Biochemist: How does a binder grip a mostly helical surface where acidic and basic side chains crowd around a few hydrophobic ones? The target is 5-methylcytosine-specific restriction protein A from Burkholderiaceae, and the binder is a nanobody, numbered sequentially along its chain.

Target sequence: MAQKITRDQIAAAFDVASDVFDQKLSKARGVQTLYENHGVNEVSAGDLIEIFRSMMAGKVFQRTLSIDGTRYFLQRIEEERPTHLANAVVSNVKHLDYYQRLSTGHPQPSKRKLVNEWVVRLSEPRNLNELEAAFWQAVDSALTDSPDVRRGRLQRSRKLPEKIKVVTEAYVRNPDVVAEALHRARGQCGRCKQPAPFSRKKDGFPYLEVHHIQLLKDGGEDTVENAIALCPNCHRELHFGAAGRVSSSE

Starting nanobody: QVQLVESGGGLVQAGGSLRLSCAASGRTDGIVRTGWFRQAPGKEREIVGAIRWRSGFAYYADSVRGRVTISRDYAQNTVYLQMNSLKPEDTAVYYCAAEGPGSTGGRLGAESFDYWGQGTQVTVSS

Predicted complex (target, then binder):
């Protein structure tokens, strides 16, 4: 390596490599612009573009990327291309294994440590609550866009969704509390006092939902005294509506 | 949610220079790229060039290469198009456009851009 690549040069190389991968630029044009505008020599620019392509495919690459470049690329891929992150990490593992087998290769213990941290990161399940919160924030943002902008993105969007594995936490609830609350309700909502809006598919009983008056996450007890059976409209209003209070008439 | 306002258009003599500005407002933290397009009467809208916000990497169409420069003021959310050695053929309405986040597996062109300004007229007299 004749010159140390700067943080700004790494960032530009990432952006160019992304655009080349997305077919927005030719490789030749990307190399030329990195050379002319960012001072990245043409051989290095070409290598960086090909390293990125290898990372997107989970394939081995033989040219060395610095530890700073590796960190930057993995971070940006996680942020901007999360469905490719597993491939990128595999590609870096393959590179380290390739380089270690060379009789003239220098050890890369710091880069191996970095890449192993990403391997562990990929093994962790995603938190469902965080994913749902991020999803609804994105929905809110899309609602504020004009219809033309939103429709343009829809034309470019993937039609079939991917699955992801998630983890969630839940309180271990006492089923007798739920059963007693439902029994006491006699098929009527504890807030609006109307009959349940429909019957349960599995057994035909009135459909009501049991709500803790003080939420369990806020320290509420899992007791009948802290439980009330509600219709879905009242239950949703208490959680998401502007006028969300439980009547104390019970 | 992103608004783009162009300025700096006008009448200029051939051989002259002109600098266009594009100020972005609203939710600008999601802008990936800002581009300049132009449309002459009776012709298709064409890209002039584009710049990536984070890196400053700029692309130029071959028809204007060497005569234009795109720059950005990241702190003020403003992109500039400096045009030199202007020709009557450069007469057009110039548009600023911004690309938000999302899949971009197609060629770089008008369909890649989510937000558009109203345009500013540039007229180059002979």

Structural biologist: Every structure and binding outcome here is computed, not measured. Each trial makes one change to the parent sequence, meaning the best nanobody so far.

Biochemist: Does Tyr115Arg, in CDR3, weaken or strengthen binding?

Structural biologist: It greatly weakens predicted binding. The tyrosine hydrogen-bonds to target Asp145 and rests against target Val149, whereas the arginine variant cannot be placed reliably. A flexible, charged side chain probably replaces that ring poorly.

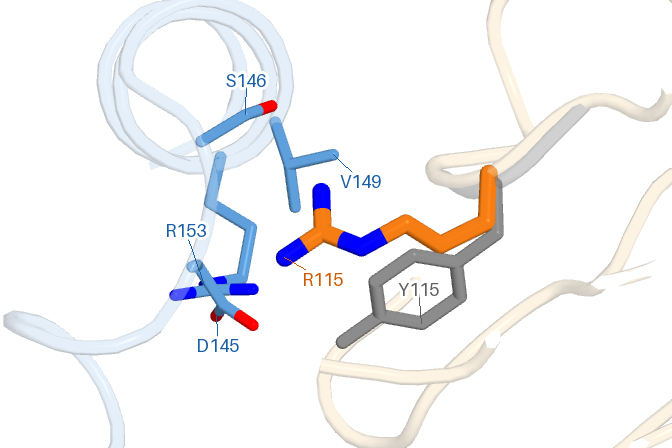
Tyr115Arg overlaid on the parent pose near target Asp145 and Val149, with the old side chain gray, the new one orange and target residues blue. Here and below, any dashes link polar atoms that lie close in one sampled model; the description keeps to bonds found in a majority of the models.

Biochemist: Does Asp114Tyr, next door, compromise binding relative to the parent sequence?

Structural biologist: Yes, severely, in the prediction. The aspartate forms a salt bridge with target Arg156, and with tyrosine no dependable complex emerges. Lost charge and added bulk may both contribute.

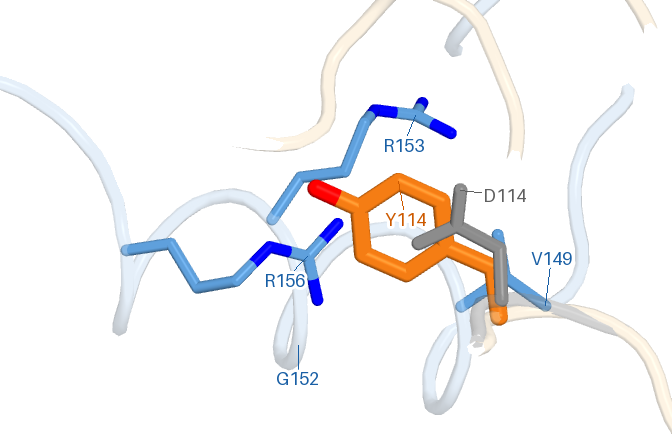
Asp114Tyr overlaid on the parent pose near target Arg153 and Arg156.

Biochemist: Does Arg107Pro, in CDR3, hurt binding?

Structural biologist: No, it is predicted to help, and it joins the parent sequence. Either residue only grazes target Gln23 and Lys24, and binder Glu99 loses its salt bridge to that lysine, so contacts don't explain the gain. Proline may stiffen the loop or relieve repulsion from the lysine.

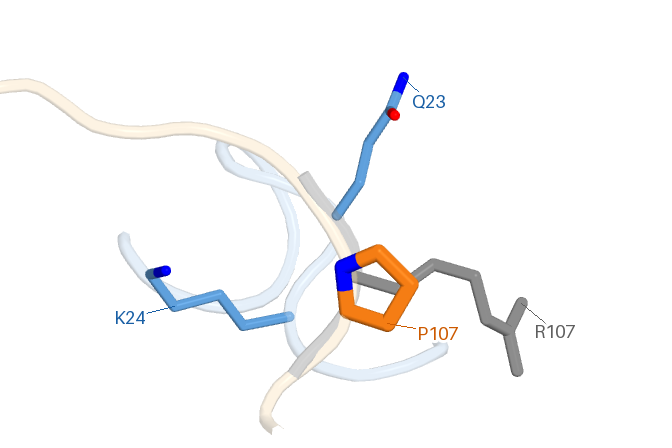
Arg107Pro beside target Gln23 and Lys24.

Biochemist: Is binding weaker or stronger with Ser55Phe, in CDR2?

Structural biologist: Much weaker, as modelled, with no convincing placement. The serine nestles against target Ala11, Ala12 and Asp15, hydrogen-bonding to the aspartate through both side chain and backbone. Phenylalanine lacks the hydroxyl and is probably too large.

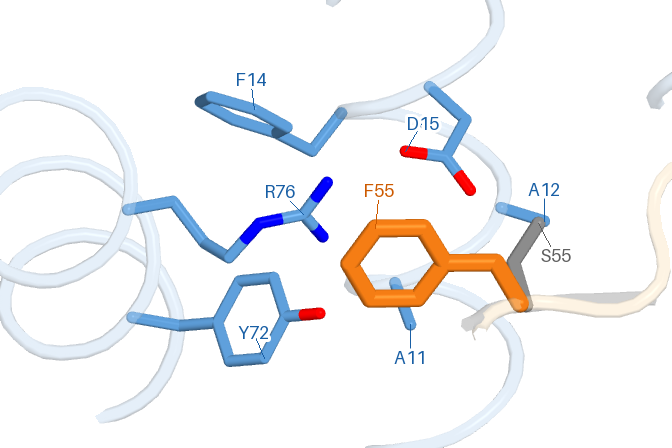
Ser55Phe overlaid on the parent pose near target Ala11, Ala12 and Asp15.

Biochemist: Does Ser112Asp, in CDR3, compromise binding?

Structural biologist: Yes, predicted binding falls sharply, and the arrangement becomes uncertain. The serine only brushes target Lys24 and Arg156. An acid might seem suited to those neighbours, so the contacts leave this unexplained.

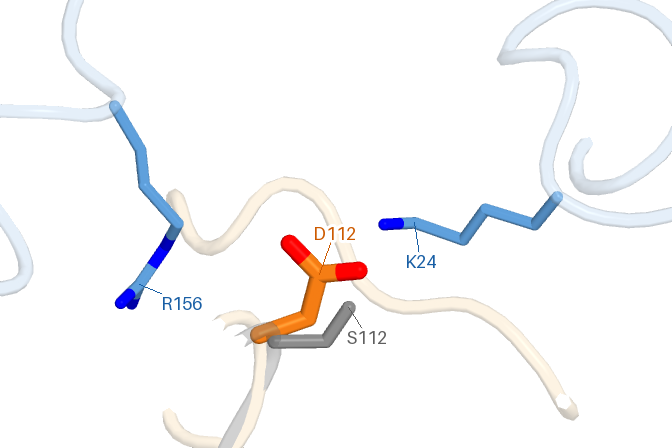
Ser112Asp overlaid on the parent pose near target Lys24 and Arg156.

Biochemist: Does Asp114Leu, in CDR3, hurt?

Structural biologist: Yes, it hurts computed binding. Leucine gives up the salt bridge to target Arg156 and finds no lasting contact, while binder Ser55 loses its backbone hydrogen bond to target Asp15. As with tyrosine, the missing carboxylate seems to matter.

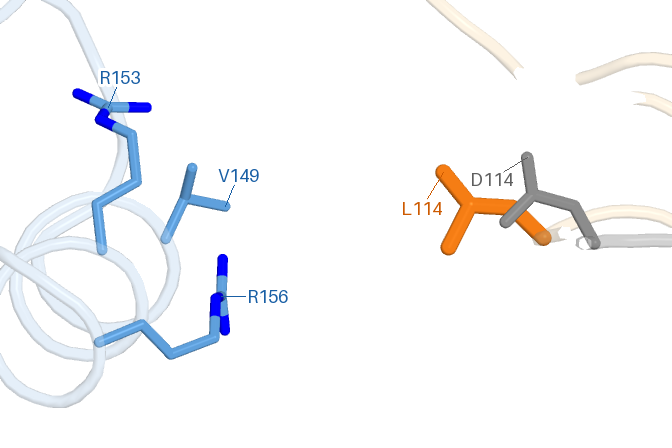
Asp114Leu near target Val149, Arg153 and Arg156.

Biochemist: Does Tyr59Lys, in CDR2, weaken or strengthen binding?

Structural biologist: It is predicted to weaken it greatly. The tyrosine lies against target Arg29, while the lysine variant has no trustworthy fit. An aromatic face suits arginine's flat guanidinium group, whereas another positive charge probably repels it.

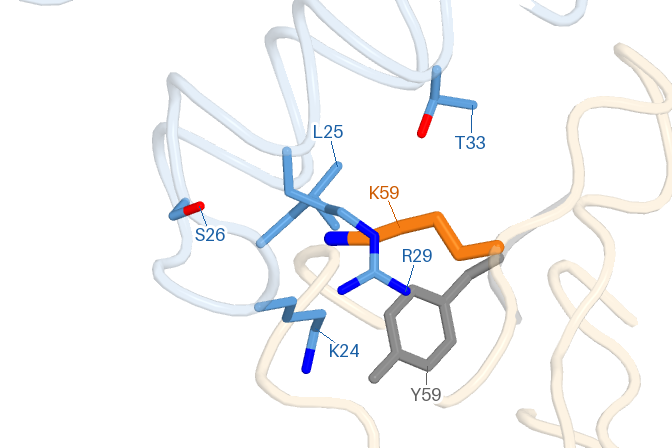
Tyr59Lys overlaid on the parent pose near target Leu25 and Arg29.

Biochemist: Does Arg27Leu, in CDR1, compromise binding?

Structural biologist: Yes, modelled binding is far poorer, and the nanobody's position is in doubt. The arginine has no persistent target contact, so the interface offers no direct explanation.

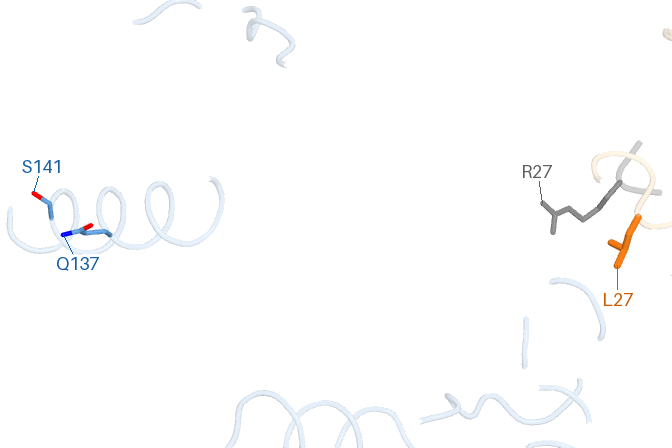
Arg27Leu with target Gln137 and Ser141.

Biochemist: Does binding suffer with Ser103Trp, in CDR3?

Structural biologist: Yes, badly, according to the prediction. The serine just reaches target Arg158, and tryptophan yields no reliable complex. The large indole might disturb the loop, though so faint a contact cannot establish that.

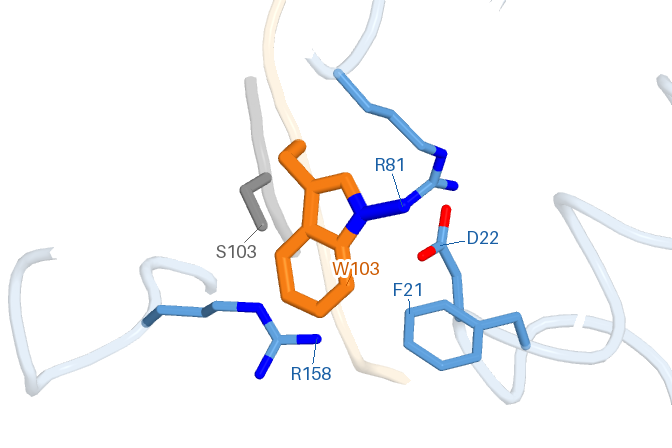
Ser103Trp near target Phe21, Asp22, Arg81 and Arg158.

Biochemist: Does Gly105Pro, in the same loop, weaken or strengthen binding?

Structural biologist: It strengthens predicted binding and is carried forward. Glycine skims target Asp22, and proline skims both that residue and target Lys24. Meanwhile, binder Arg54 loses its salt bridge to target Glu80, and target Arg29 loses a backbone hydrogen bond with binder Tyr60 and a salt bridge with binder Asp62. Contacts don't account for the gain, but proline's restricted backbone may help preshape the loop.

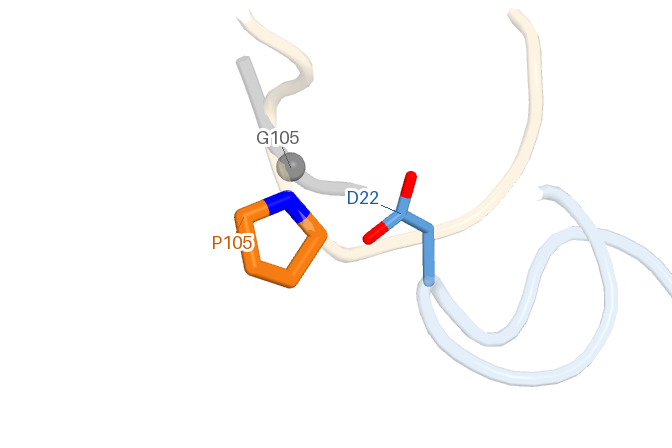
Gly105Pro beside target Asp22.

Biochemist: Does Phe113Leu, in CDR3, compromise binding relative to this parent sequence?

Structural biologist: No, it roughly matches it in the prediction, and is not kept. Phenylalanine has no stable target contact, and leucine hardly reaches target Arg156. Binder Tyr115 gains packing against target Val149, without evident benefit.

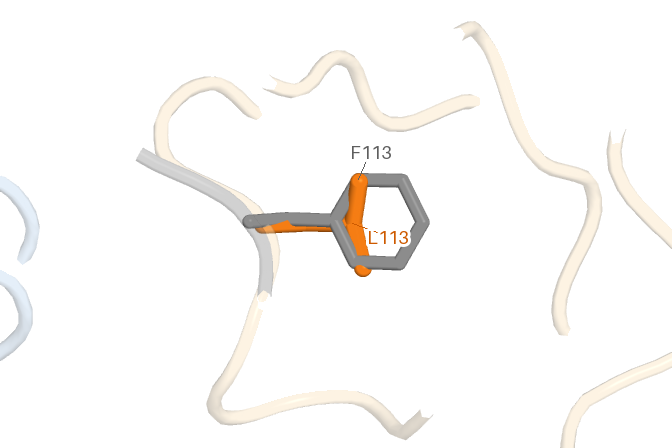
Phe113Leu, with no target residue close enough to be drawn.

Biochemist: Does Gly106Gln, also in CDR3, hurt?

Structural biologist: No, computed binding is essentially unchanged, so glycine stays. Both residues hydrogen-bond through their backbone to target Asp22 and Lys24, which probably explains the tolerance. Binder Asp62 regains its salt bridge to target Arg29, and binder Pro105 and Tyr115 settle against target Asp22 and Val149 respectively, to no clear advantage.

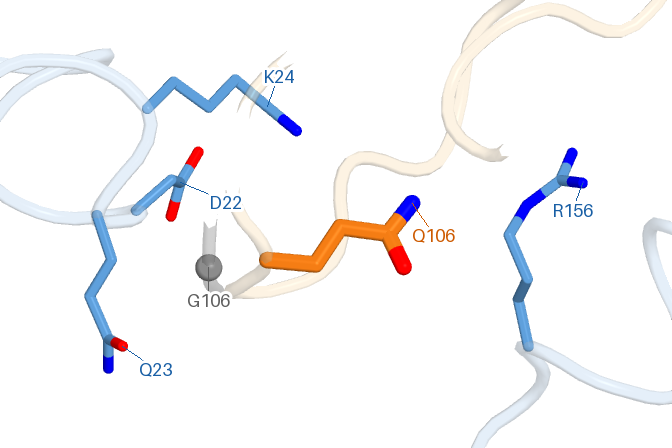
Gly106Gln near target Asp22, Gln23 and Lys24.

Biochemist: Is binding weaker or stronger with Arg52Ser, in CDR2?

Structural biologist: Far weaker, as predicted, with no well-defined complex. Although close to the like charge of target Arg76, the binder's arginine lies against target Asp15 and forms salt bridges with it and target Asp19. Short, neutral serine presumably cannot span that acidic pair.

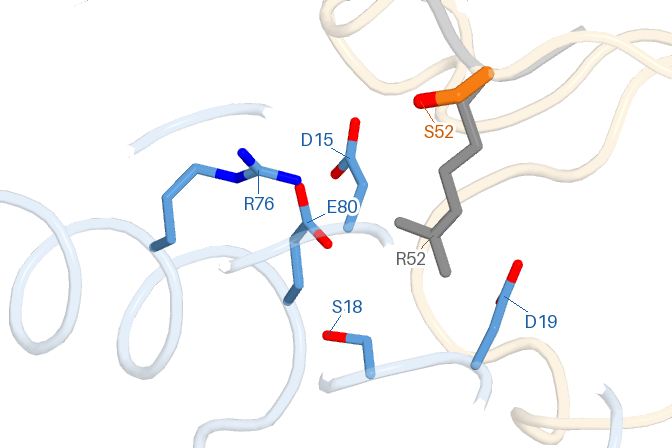
Arg52Ser overlaid on the parent pose near target Asp15, Asp19 and Arg76.

Biochemist: Does Phe57Tyr, in CDR2, compromise binding?

Structural biologist: No, it is a predicted improvement and enters the parent sequence. Tyrosine keeps phenylalanine's packing against target Val16, Leu25 and Thr33, extends it to target Asp15 and Asp19, and hydrogen-bonds to the latter. Binder Asp62 also recovers its salt bridge with target Arg29. A ring tipped with a hydroxyl seems to suit this hydrophobic patch with its acidic rim.

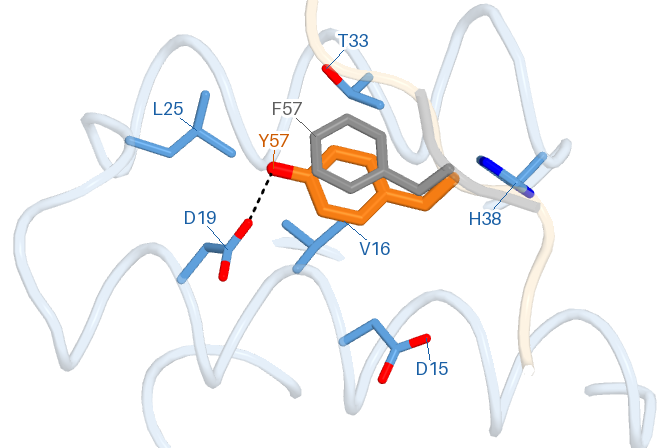
Phe57Tyr among target Asp15, Val16, Asp19, Leu25 and Thr33.

Biochemist: Does Asp114Ile, in CDR3, hurt binding?

Structural biologist: Yes, modelled binding drops, so aspartate stays. Isoleucine replaces the salt bridge to target Arg156 with no sustained contact. Binder Glu111 also loses its backbone hydrogen bond to that arginine, and binder Tyr59 its packing against target Leu25. Together with tyrosine and leucine, this suggests that the position needs its negative charge.

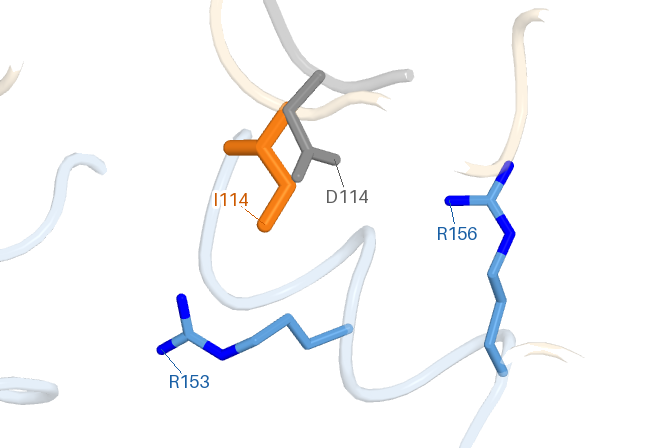
Asp114Ile near target Arg153 and Arg156.

Biochemist: Which design comes out best overall?

Structural biologist: The one carrying Arg107Pro, Gly105Pro and Phe57Tyr. Its predicted binding is far better than the starting nanobody's, and its interface is modelled with confidence.

Final nanobody: QVQLVESGGGLVQAGGSLRLSCAASGRTDGIVRTGWFRQAPGKEREIVGAIRWRSGYAYYADSVRGRVTISRDYAQNTVYLQMNSLKPEDTAVYYCAAEGPGSTPGPLGAESFDYWGQGTQVTVSS

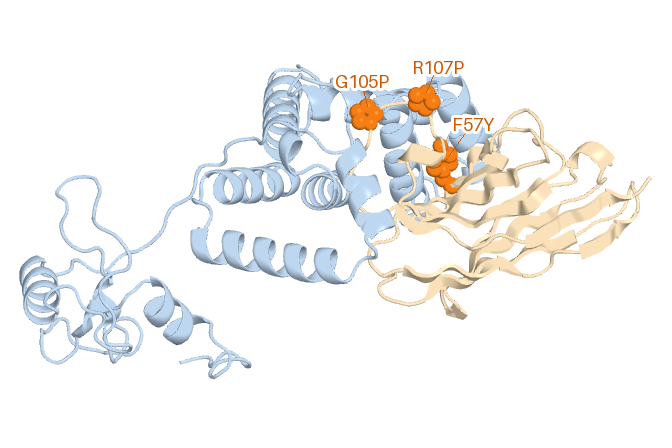
The whole final complex, with the target pale blue, the binder pale orange and the side chains that differ from the start as orange spheres.

Biochemist: So what does this target want from a binder?

Structural biologist: The predictions favor locally matched charges: binder Arg52 across target Asp15 and Asp19, and binder Asp114 against target Arg156. They favor a small hydrogen-bonding residue at binder position 55, and tyrosines at 57, 59 and 115. The first of those rings covers target Val16 and Leu25 while bonding to target Asp19, the second also meets Leu25, and the third rests on target Val149. In CDR3, they prefer prolines at 105 and 107, perhaps for loop shape.

They argue against removing those salt bridges, adding large aromatics at binder positions 55 or 103, or trading the rings at 59 and 115 for positive charges. Binder Arg27 and Ser112 are also best retained, since even a residue with little or no target contact can matter greatly to predicted binding.